User: The target is a bacterial Pleckstrin homology domain-containing protein: MGALLADEVAERIRSVSRTALGESCRSVTYFTKDDFEQLYLRDDLEKDADLTGFIGHEWRGFRLTQAAYEGTELGKYKYTVRAFENGYLIRVTGDREGVFVTTDPRPLHDFETVADALREVFREDL
The starting design is an antibody Fv: VH: QVQLVQSGAELKKPGASVKLSCKASGYIGKLIYISWVKQATGQGLEWIGEILPYSGHTYYNEKFKGRATLTADKSTSTAYMELRSLRSEDSAVYFCARSTMGPHFDIWGTGTTVTVSS VL: DIQMTQSPSSLSASVGDRVTITCKASDHIYGFLAWYQQKPGQAPRLLISGASSLETGVPSRFSGSGTGKDYTLTISSLQPEDFATYYCQQDLVNPLTFGGGTKVEIK

Predicted starting complex, target first:
Amino acid sequence: MGALLADEVAERIRSVSRTALGESCRSVTYFTKDDFEQLYLRDDLEKDADLTGFIGHEWRGFRLTQAAYEGTELGKYKYTVRAFENGYLIRVTGDREGVFVTTDPRPLHDFETVADALREVFREDL
Amino acid sequence: QVQLVQSGAELKKPGASVKLSCKASGYIGKLIYISWVKQATGQGLEWIGEILPYSGHTYYNEKFKGRATLTADKSTSTAYMELRSLRSEDSAVYFCARSTMGPHFDIWGTGTTVTVSS
Amino acid sequence: DIQMTQSPSSLSASVGDRVTITCKASDHIYGFLAWYQQKPGQAPRLLISGASSLETGVPSRFSGSGTGKDYTLTISSLQPEDFATYYCQQDLVNPLTFGGGTKVEIK
């Protein structure tokens, strides 16, 4: 069983996320319709932190977003932010895949920055 | 080709329990759901519930909640459904089925016939 | 729960006929609809997802359409292997629900 992504693409996703969020970045997970790979986990967190509770919900949210909101006056989907008491989850999707990033609290502007950078990776490498 | 292989036919008495298995041949991904679907003889299809084997999360059709239990063993790539307090109306073929991003079923198991008779 | 009403419950047709089966949802399902084919003694087989997306390996004579609550499966030229029971299913919300089925029989 090989990795879901080429090493270069995985490193780009990690780098984009870590550069935008710094020490606040908790985890980075790449997913497809039927599989996933955790690309980064901050070293103070337990294995599978921020993964087990989110993984099934994020790819089904991806499906819903692409189908349910198509053609609205707000235009095309860009990204999703989920706010929690102690942190945030940012999810970005391409055509049949996505990434979600978890972070400690940060200013909202930072989430658009990381989301836009991730969207650019999908257009160029995926 | 990935297949879902189900356990063999079961003959049970009312009041008993049955535990059915559904084993995946080959790798089917970590982000998949296994659902169970009932089809009584000459009848349509009825969804029982789903499990995400990676996390163990389940969701049940309310009609079966309290009697059906879905579990999975990641190490053997096997999903299970236990149905308790069997009645004659539980006589049916039970299918397991895989879904991925969409909850519709792209792979179906072979089916297991359960007969409940006095 | 979203009920799926499928019609007709059965139909008779000849090889070469154009066959149309309809499925109506009790609420809007936004194209979250699948069609299955089932032959006696076999498991269902997925034909169409997303109302209109044909699954790999399914012959092009099968097509799906519809929006809102009203969906249609069409077989453009019926073949001997197409005599079966067809089911629709909404996959928008749990509990997942199926139509009652349409049995397509030889005339």
């Amino acid at each position: 069983m090989g990795a879901l992504l080429a090493d270069e693409v995985a490193e780009r996703i990690r780098s984009v996320s870590r550069t935008a969020l710094g020490e606040s970045c908790r985890s980075v997970t790449y997913f497809t319709k039927d599989d996933f790979e955790q690309l980064y986990l901050r070293d103070d967190l337990e294995k599978d932190a921020d993964l087990t509770g989110f993984i099934g919900h994020e790819w089904r949210g991806f499906r819903l977003t692409q189908a349910a909101y198509e053609g609205t006056e707000l235009g095309k989907y860009k990204y999703t932010v989920r706010a929690f008491e102690n942190g945030y989850l940012i999810r970005v999707t391409g055509d049949r895949e996505g990434v979600f990033v978890t972070t400690d609290p940060r200013p909202l502007h930072d989430f658009e920055t990381v989301a836009d950078a991730l969207r650019e990776v999908f257009r160029e490498d995926l | 080709q990935v297949q879902l292989v189900q356990s063999g036919a079961e003959l049970k008495k009312p009041g008993a329990s049955v535990k059915l298995s559904c084993k995946a041949s080959g790798y089917i991904g970590k982000l998949i759901y296994i659902s169970w679907v009932k089809q009584a003889t000459g009848q349509g299809l009825e969804w029982i519930g789903e499990i995400l084997p990676y996390s163990g999360h389940t969701y049940y059709n309310e009609k079966f909640k309290g009697r059906a239990t879905l579990t999975a063993d990641k190490s053997t790539s096997t999903a299970y459904m236990e149905l308790r307090s069997l009645r004659s109306e539980d006589s049916a073929v039970y299918f397991c089925a895989r879904s991925t991003m969409g909850p519709h079923f792209d792979i179906w198991g072979t089916g297991t016939t359960v007969t409940v008779s006095s | 729960d979203i009920q799926m009403t499928q019609s007709p419950s059965s139909l008779s047709a000849s090889v070469g006929d154009r066959v149309t089966i309809t499925c109506k949802a009790s609420d809007h399902i936004y194209g979250f609809l699948a069609w299955y084919q089932q032959k006696p003694g076999q498991a269902p087989r997925l034909l169409i997802s997303g109302a209109s997306s044909l699954e790999t390996g399914v012959p092009s004579r099968f097509s799906g359409s519809g929006t809102g609550k009203d969906y249609t499966l069409t077989i453009s030229s019926l073949q001997p292997e197409d005599f079966a029971t067809y089911y629709c299913q909404q996959d928008l919300v749990n509990p997942l629900t199926f139509g009652g089925g349409t049995k397509v029989e030889i005339k």
How does it sit on the target?

Advisor: H: and L: mark the binder's heavy and light chains, and target residues have no prefix. Numbering is sequential along each chain. All structures and outcomes here are computed predictions, untested by experiment.

CDR-H1 lies along the target's D34, D35 and F36, with H:K30 and H:L31 making backbone hydrogen bonds to D34. In CDR-H3, H:M101 rests against K33 and W59. On a target helix, R60 forms a salt bridge with H:E50, and R63 with L:D91.

User: What does the first step, H:P103R, do?

Advisor: This CDR-H3 proline sits against R60 and R63. With arginine, the design ranks worse than the start. No reliable pose emerges, but losing the rigid ring may unsettle the loop, and a positive charge probably suits those neighbours poorly.

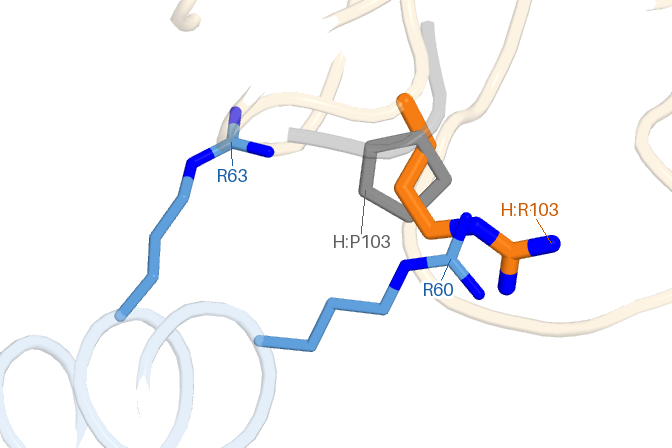
H:P103R beside R60 and R63, with the old side chain gray, the new one orange and target residues blue. In every panel, a dashed line is a polar contact in that particular model; some don't hold up in repeat predictions, and the text doesn't count them.

User: What about H:G29S/L:D91S?

Advisor: H:G29 in CDR-H1 grazes D34 and D35, while L:D91 in CDR-L3 pairs with R63. Computed binding goes down sharply, so the start remains the current lead. The variant's placement is uncertain. Serine cannot keep the salt bridge, a plausible cause, though either mutation could be responsible.

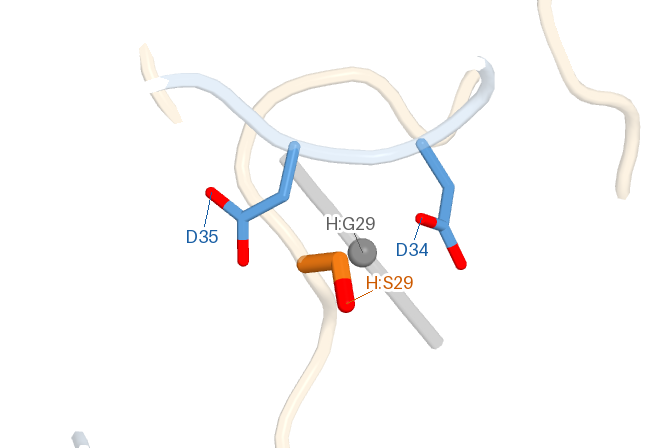
H:G29S near the target's D34 and D35.

User: How does L:G31K/L:F32M fare?

Advisor: Both are in CDR-L1, where L:G31 has no lasting contact and L:F32 leans on R63, L64 and A67. The pair ranks better and becomes the current lead. The lysine finds no steady partner, the methionine keeps only R63, and L:L92 now meets L64. A flexible side chain may let the light chain settle differently, but the contacts do not clearly explain the gain or separate the mutations.

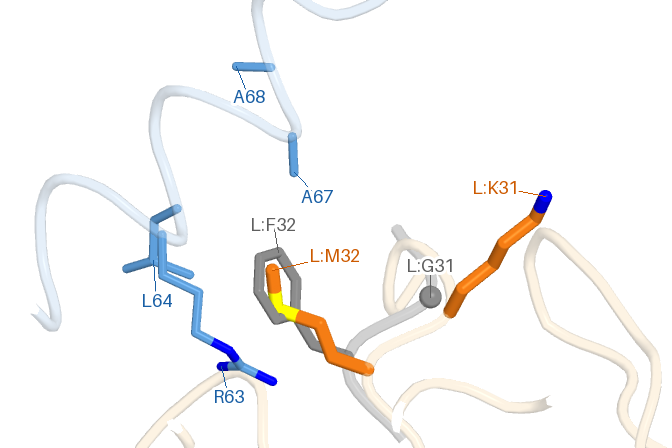
L:G31K/L:F32M with the target's R63, L64, A67 and A68.

User: And H:E50I/H:M101I?

Advisor: H:E50 in CDR-H2 pairs with R60. H:M101 touches K33 and W59, and its backbone hydrogen-bonds to R60. The variant is far inferior by the score and is dropped. It has no dependable pose. Leaving R60 without its acidic partner is a likely cost, and branching at H:101 may add another.

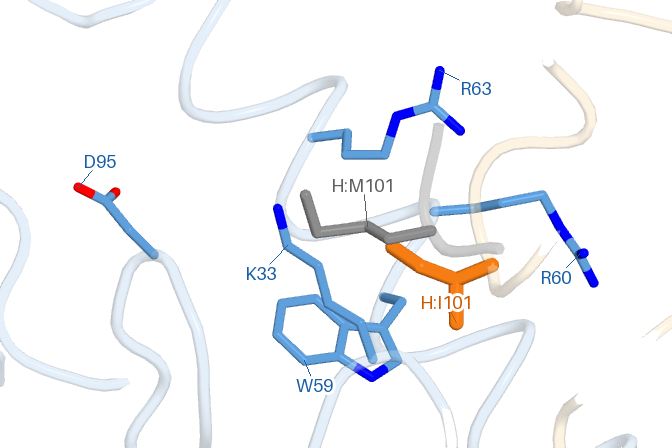
H:M101I among the target's K33, W59, R60 and R63.

User: What happens with H:I28W/H:L31I?

Advisor: In CDR-H1, H:I28 only brushes D34, whereas H:L31 bonds to its backbone and nestles among D34, D35, F36 and I55. This step ranks much worse than the current lead. With no trustworthy pose, the cause is a guess: tryptophan's bulk or isoleucine's branching could distort the backbone pairing.

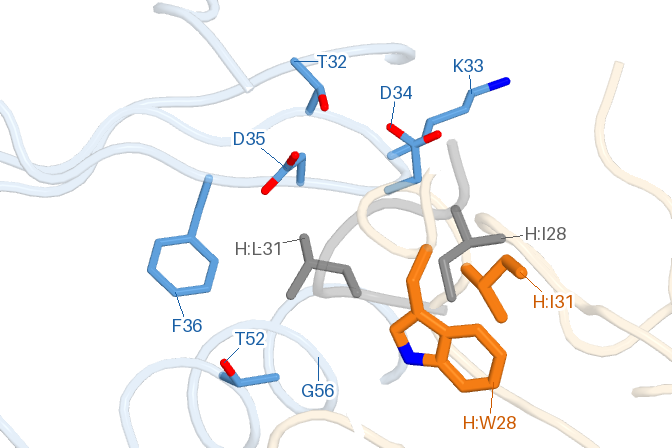
H:I28W/H:L31I laid onto the earlier design's pose, near D34, D35 and F36.

User: What does H:P103R do on the current lead?

Advisor: Here the proline contacts just R60. Computed binding goes down again, and the proline stays. The arginine lies against R60, bringing like charges together, so repulsion probably compounds any loss of loop rigidity.

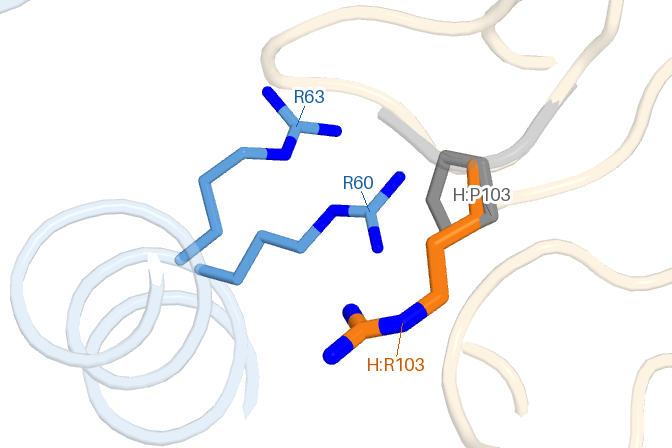
H:P103R next to the target's R60 and R63.

User: How about H:Y33R/H:L52F?

Advisor: H:Y33 in CDR-H1 rests on R60, and H:L52 in CDR-H2 has no regular partner. By the score, the pair is far inferior to the current lead. It cannot be placed reliably. Another positive charge near R60 may be to blame, although the larger phenylalanine could also interfere.

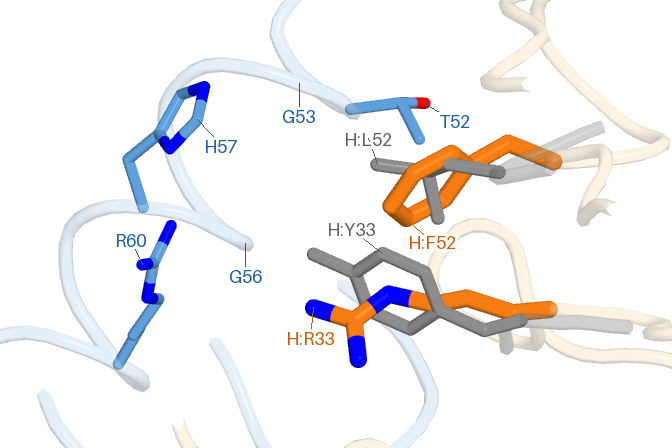
H:Y33R/H:L52F with the target's T52, G53, G56, H57 and R60.

User: What comes of H:H57R?

Advisor: This CDR-H2 histidine only skims the target's G53 and H57. Computed binding goes up, making this the current lead. The arginine forms a salt bridge with D50, lies against G53 and hydrogen-bonds to the target's H57. Nearby, H:S55 gains a hydrogen bond to D50, and H:Y59 to the target's H57. The longer, positive side chain seems to reach an acid that histidine leaves unused.

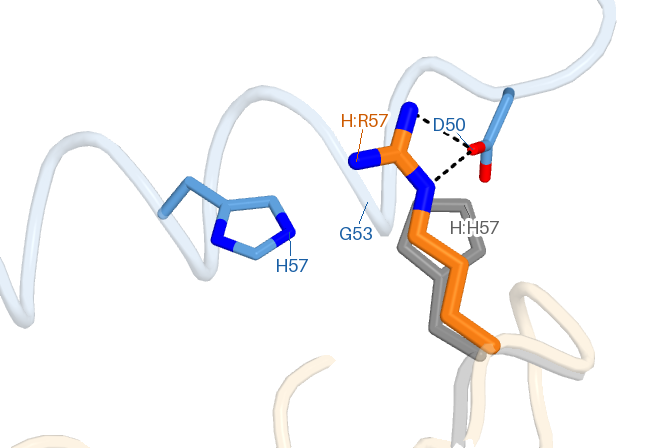
H:H57R beside the target's D50, G53 and H57.

User: And H:E50Q/H:S55N?

Advisor: H:E50 holds R60, while H:S55 bonds to D50 and touches T52. The result ranks far worse and is set aside. No pose is convincing. Glutamine keeps glutamate's shape without its charge, which points to the R60 salt bridge, but the asparagine may contribute too.

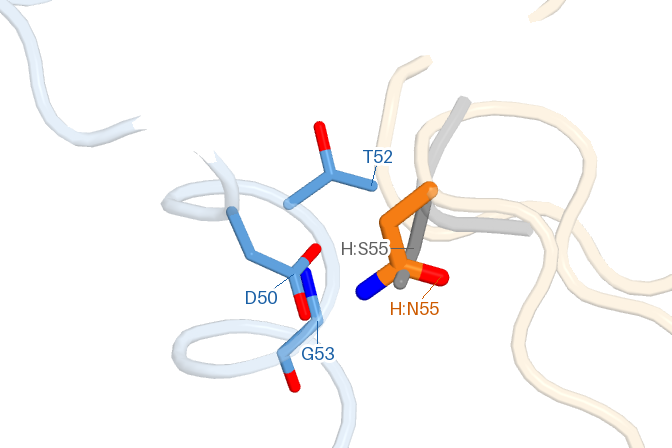
H:S55N laid onto the earlier design's pose, near D50, T52 and G53.

User: What does H:P103V do?

Advisor: The proline still sits against R60. With valine, computed binding goes down steeply, so the current lead stands. Valine touches R63 instead, and although H:M101 picks up K33, R60 loses both H:Y33 and its salt bridge to H:E50. The bond from H:S55 to D50 also goes. Since neutral and charged replacements both suffer, proline probably holds the loop in a useful shape.

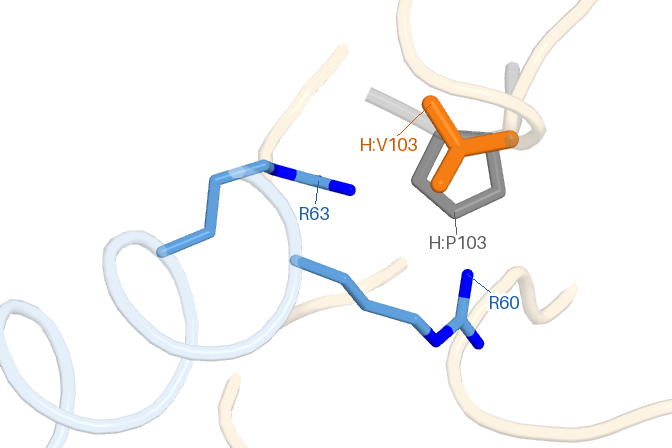
H:P103V with the target's R60 and R63.

User: What about H:L52N?

Advisor: In the current lead, this leucine rests on T52. The mutation ranks much worse and is discarded. The pose is unresolved, but a polar amide may be a poor substitute for a snug nonpolar contact.

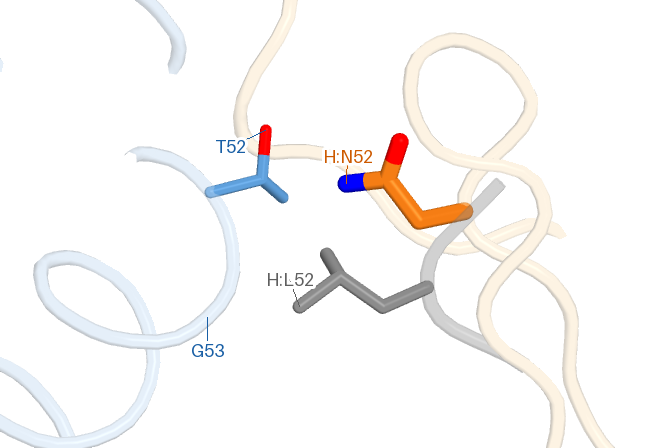
H:L52N near the target's T52 and G53.

User: How does H:L52Y/H:T100M compare?

Advisor: H:L52 meets T52, and H:T100 in CDR-H3 touches D34 while its backbone bonds to R60. This pair is far inferior to the current lead by the score. It yields no reliable placement. Both side chains grow, so crowding is plausible. Every replacement of H:L52 so far accompanies a large drop, though only asparagine appears alone.

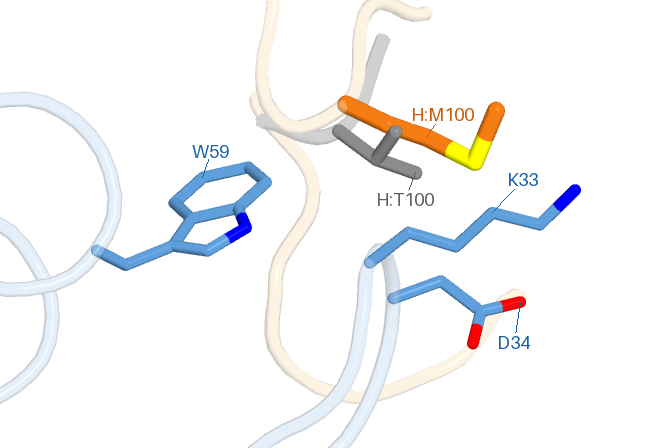
H:T100M beside the target's K33, D34 and W59.

User: And H:Y54F/H:S55F?

Advisor: Both CDR-H2 residues touch T52, and the serine also bonds to D50. Computed binding goes down, leaving the current lead in place. Both phenylalanines reach F36, with H:F55 also against T52 and I55. H:L31 and H:Y33 gain W59, but H:L31 and H:L52 lose T52, and H:R57 loses its salt bridge to D50. The added nonpolar contact apparently fails to repay those losses.

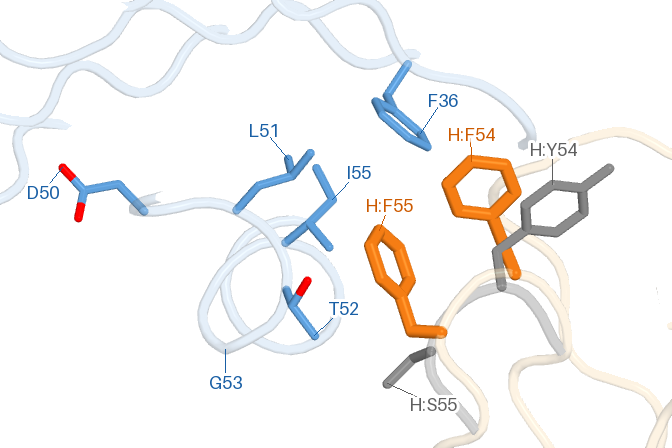
H:Y54F/H:S55F among the target's F36, D50, T52 and I55.

User: What happens with H:K30V?

Advisor: This CDR-H1 lysine forms a salt bridge with D35 and hydrogen bonds to the backbones of D34 and F36. Valine ranks far worse and is not kept. It retains the D34 backbone bond and touches D35 and F36, but the salt bridge and F36 hydrogen bond disappear, and CDR-H2 loses some contact with T52 and G53. Lysine's reach and charge therefore seem important.

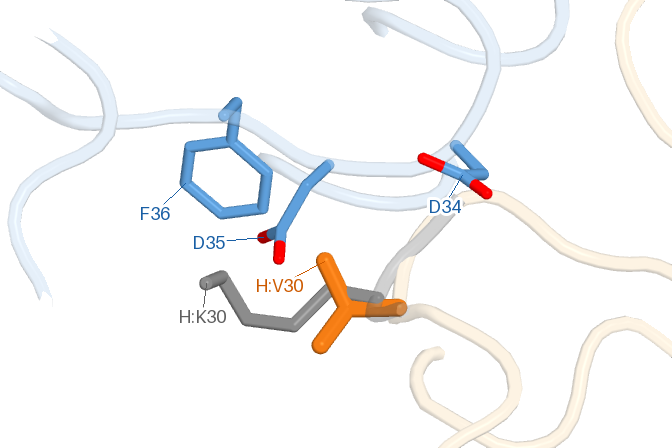
H:K30V with the target's D34, D35 and F36.

User: What about H:G102D?

Advisor: This CDR-H3 glycine makes only glancing contact with R60 and R63. The variant is superior by the score and becomes the current lead. Aspartate forms salt bridges with K33 and R63 and a hydrogen bond with W59. H:M101 gains a backbone bond to K33 and contact with K33 and I55. Placing an acid between positive side chains likely outweighs the losses, which include H:Y27 against D35 and the bond from H:S55 to D50.

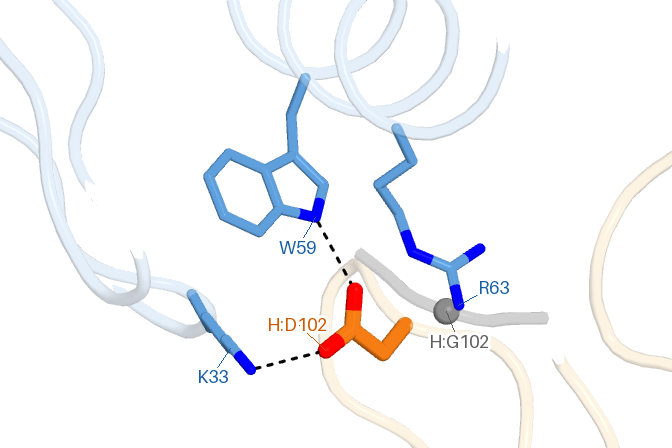
H:G102D beside the target's K33, W59 and R63.

User: Which design is best overall?

Advisor: The one carrying L:G31K/L:F32M/H:H57R/H:G102D. It ranks far better than the start, with moderate confidence in its predicted interface.
Its sequence is: VH: QVQLVQSGAELKKPGASVKLSCKASGYIGKLIYISWVKQATGQGLEWIGEILPYSGRTYYNEKFKGRATLTADKSTSTAYMELRSLRSEDSAVYFCARSTMDPHFDIWGTGTTVTVSS VL: DIQMTQSPSSLSASVGDRVTITCKASDHIYKMLAWYQQKPGQAPRLLISGASSLETGVPSRFSGSGTGKDYTLTISSLQPEDFATYYCQQDLVNPLTFGGGTKVEIK

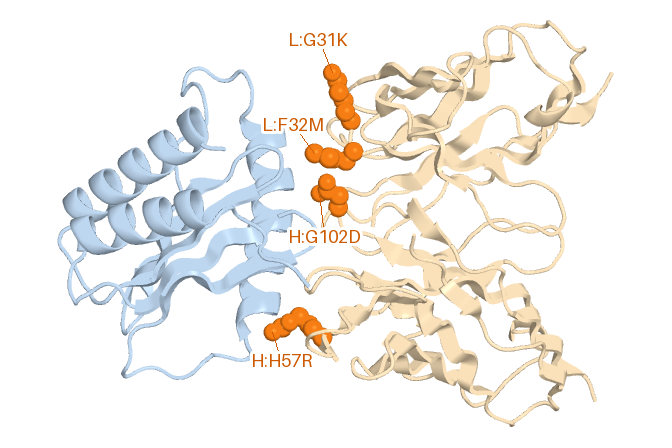
The whole final complex, with the target pale blue, the binder pale orange and side chains that differ from the start as orange spheres.

User: What does this target want from a binder?

Advisor: The predictions favor matched charges: positive side chains at H:30 for D35 and H:57 for D50, and an acid at H:102 for K33 and R63. They also favor keeping H:E50 for R60 and L:D91 for R63, though that evidence comes from paired mutations. The isolated gains come from giving lightly engaged positions a complementary charge.

Around these, the predictions favor proline at H:103 and leucine at H:52 against T52. Less directly, they support H:L31 along D34 to F36, H:M101 against K33 and W59, and L:K31 together with L:M32. They disfavor positive charge near R60, removing established salt bridges, and trading the polar contacts around D50 for aromatic bulk.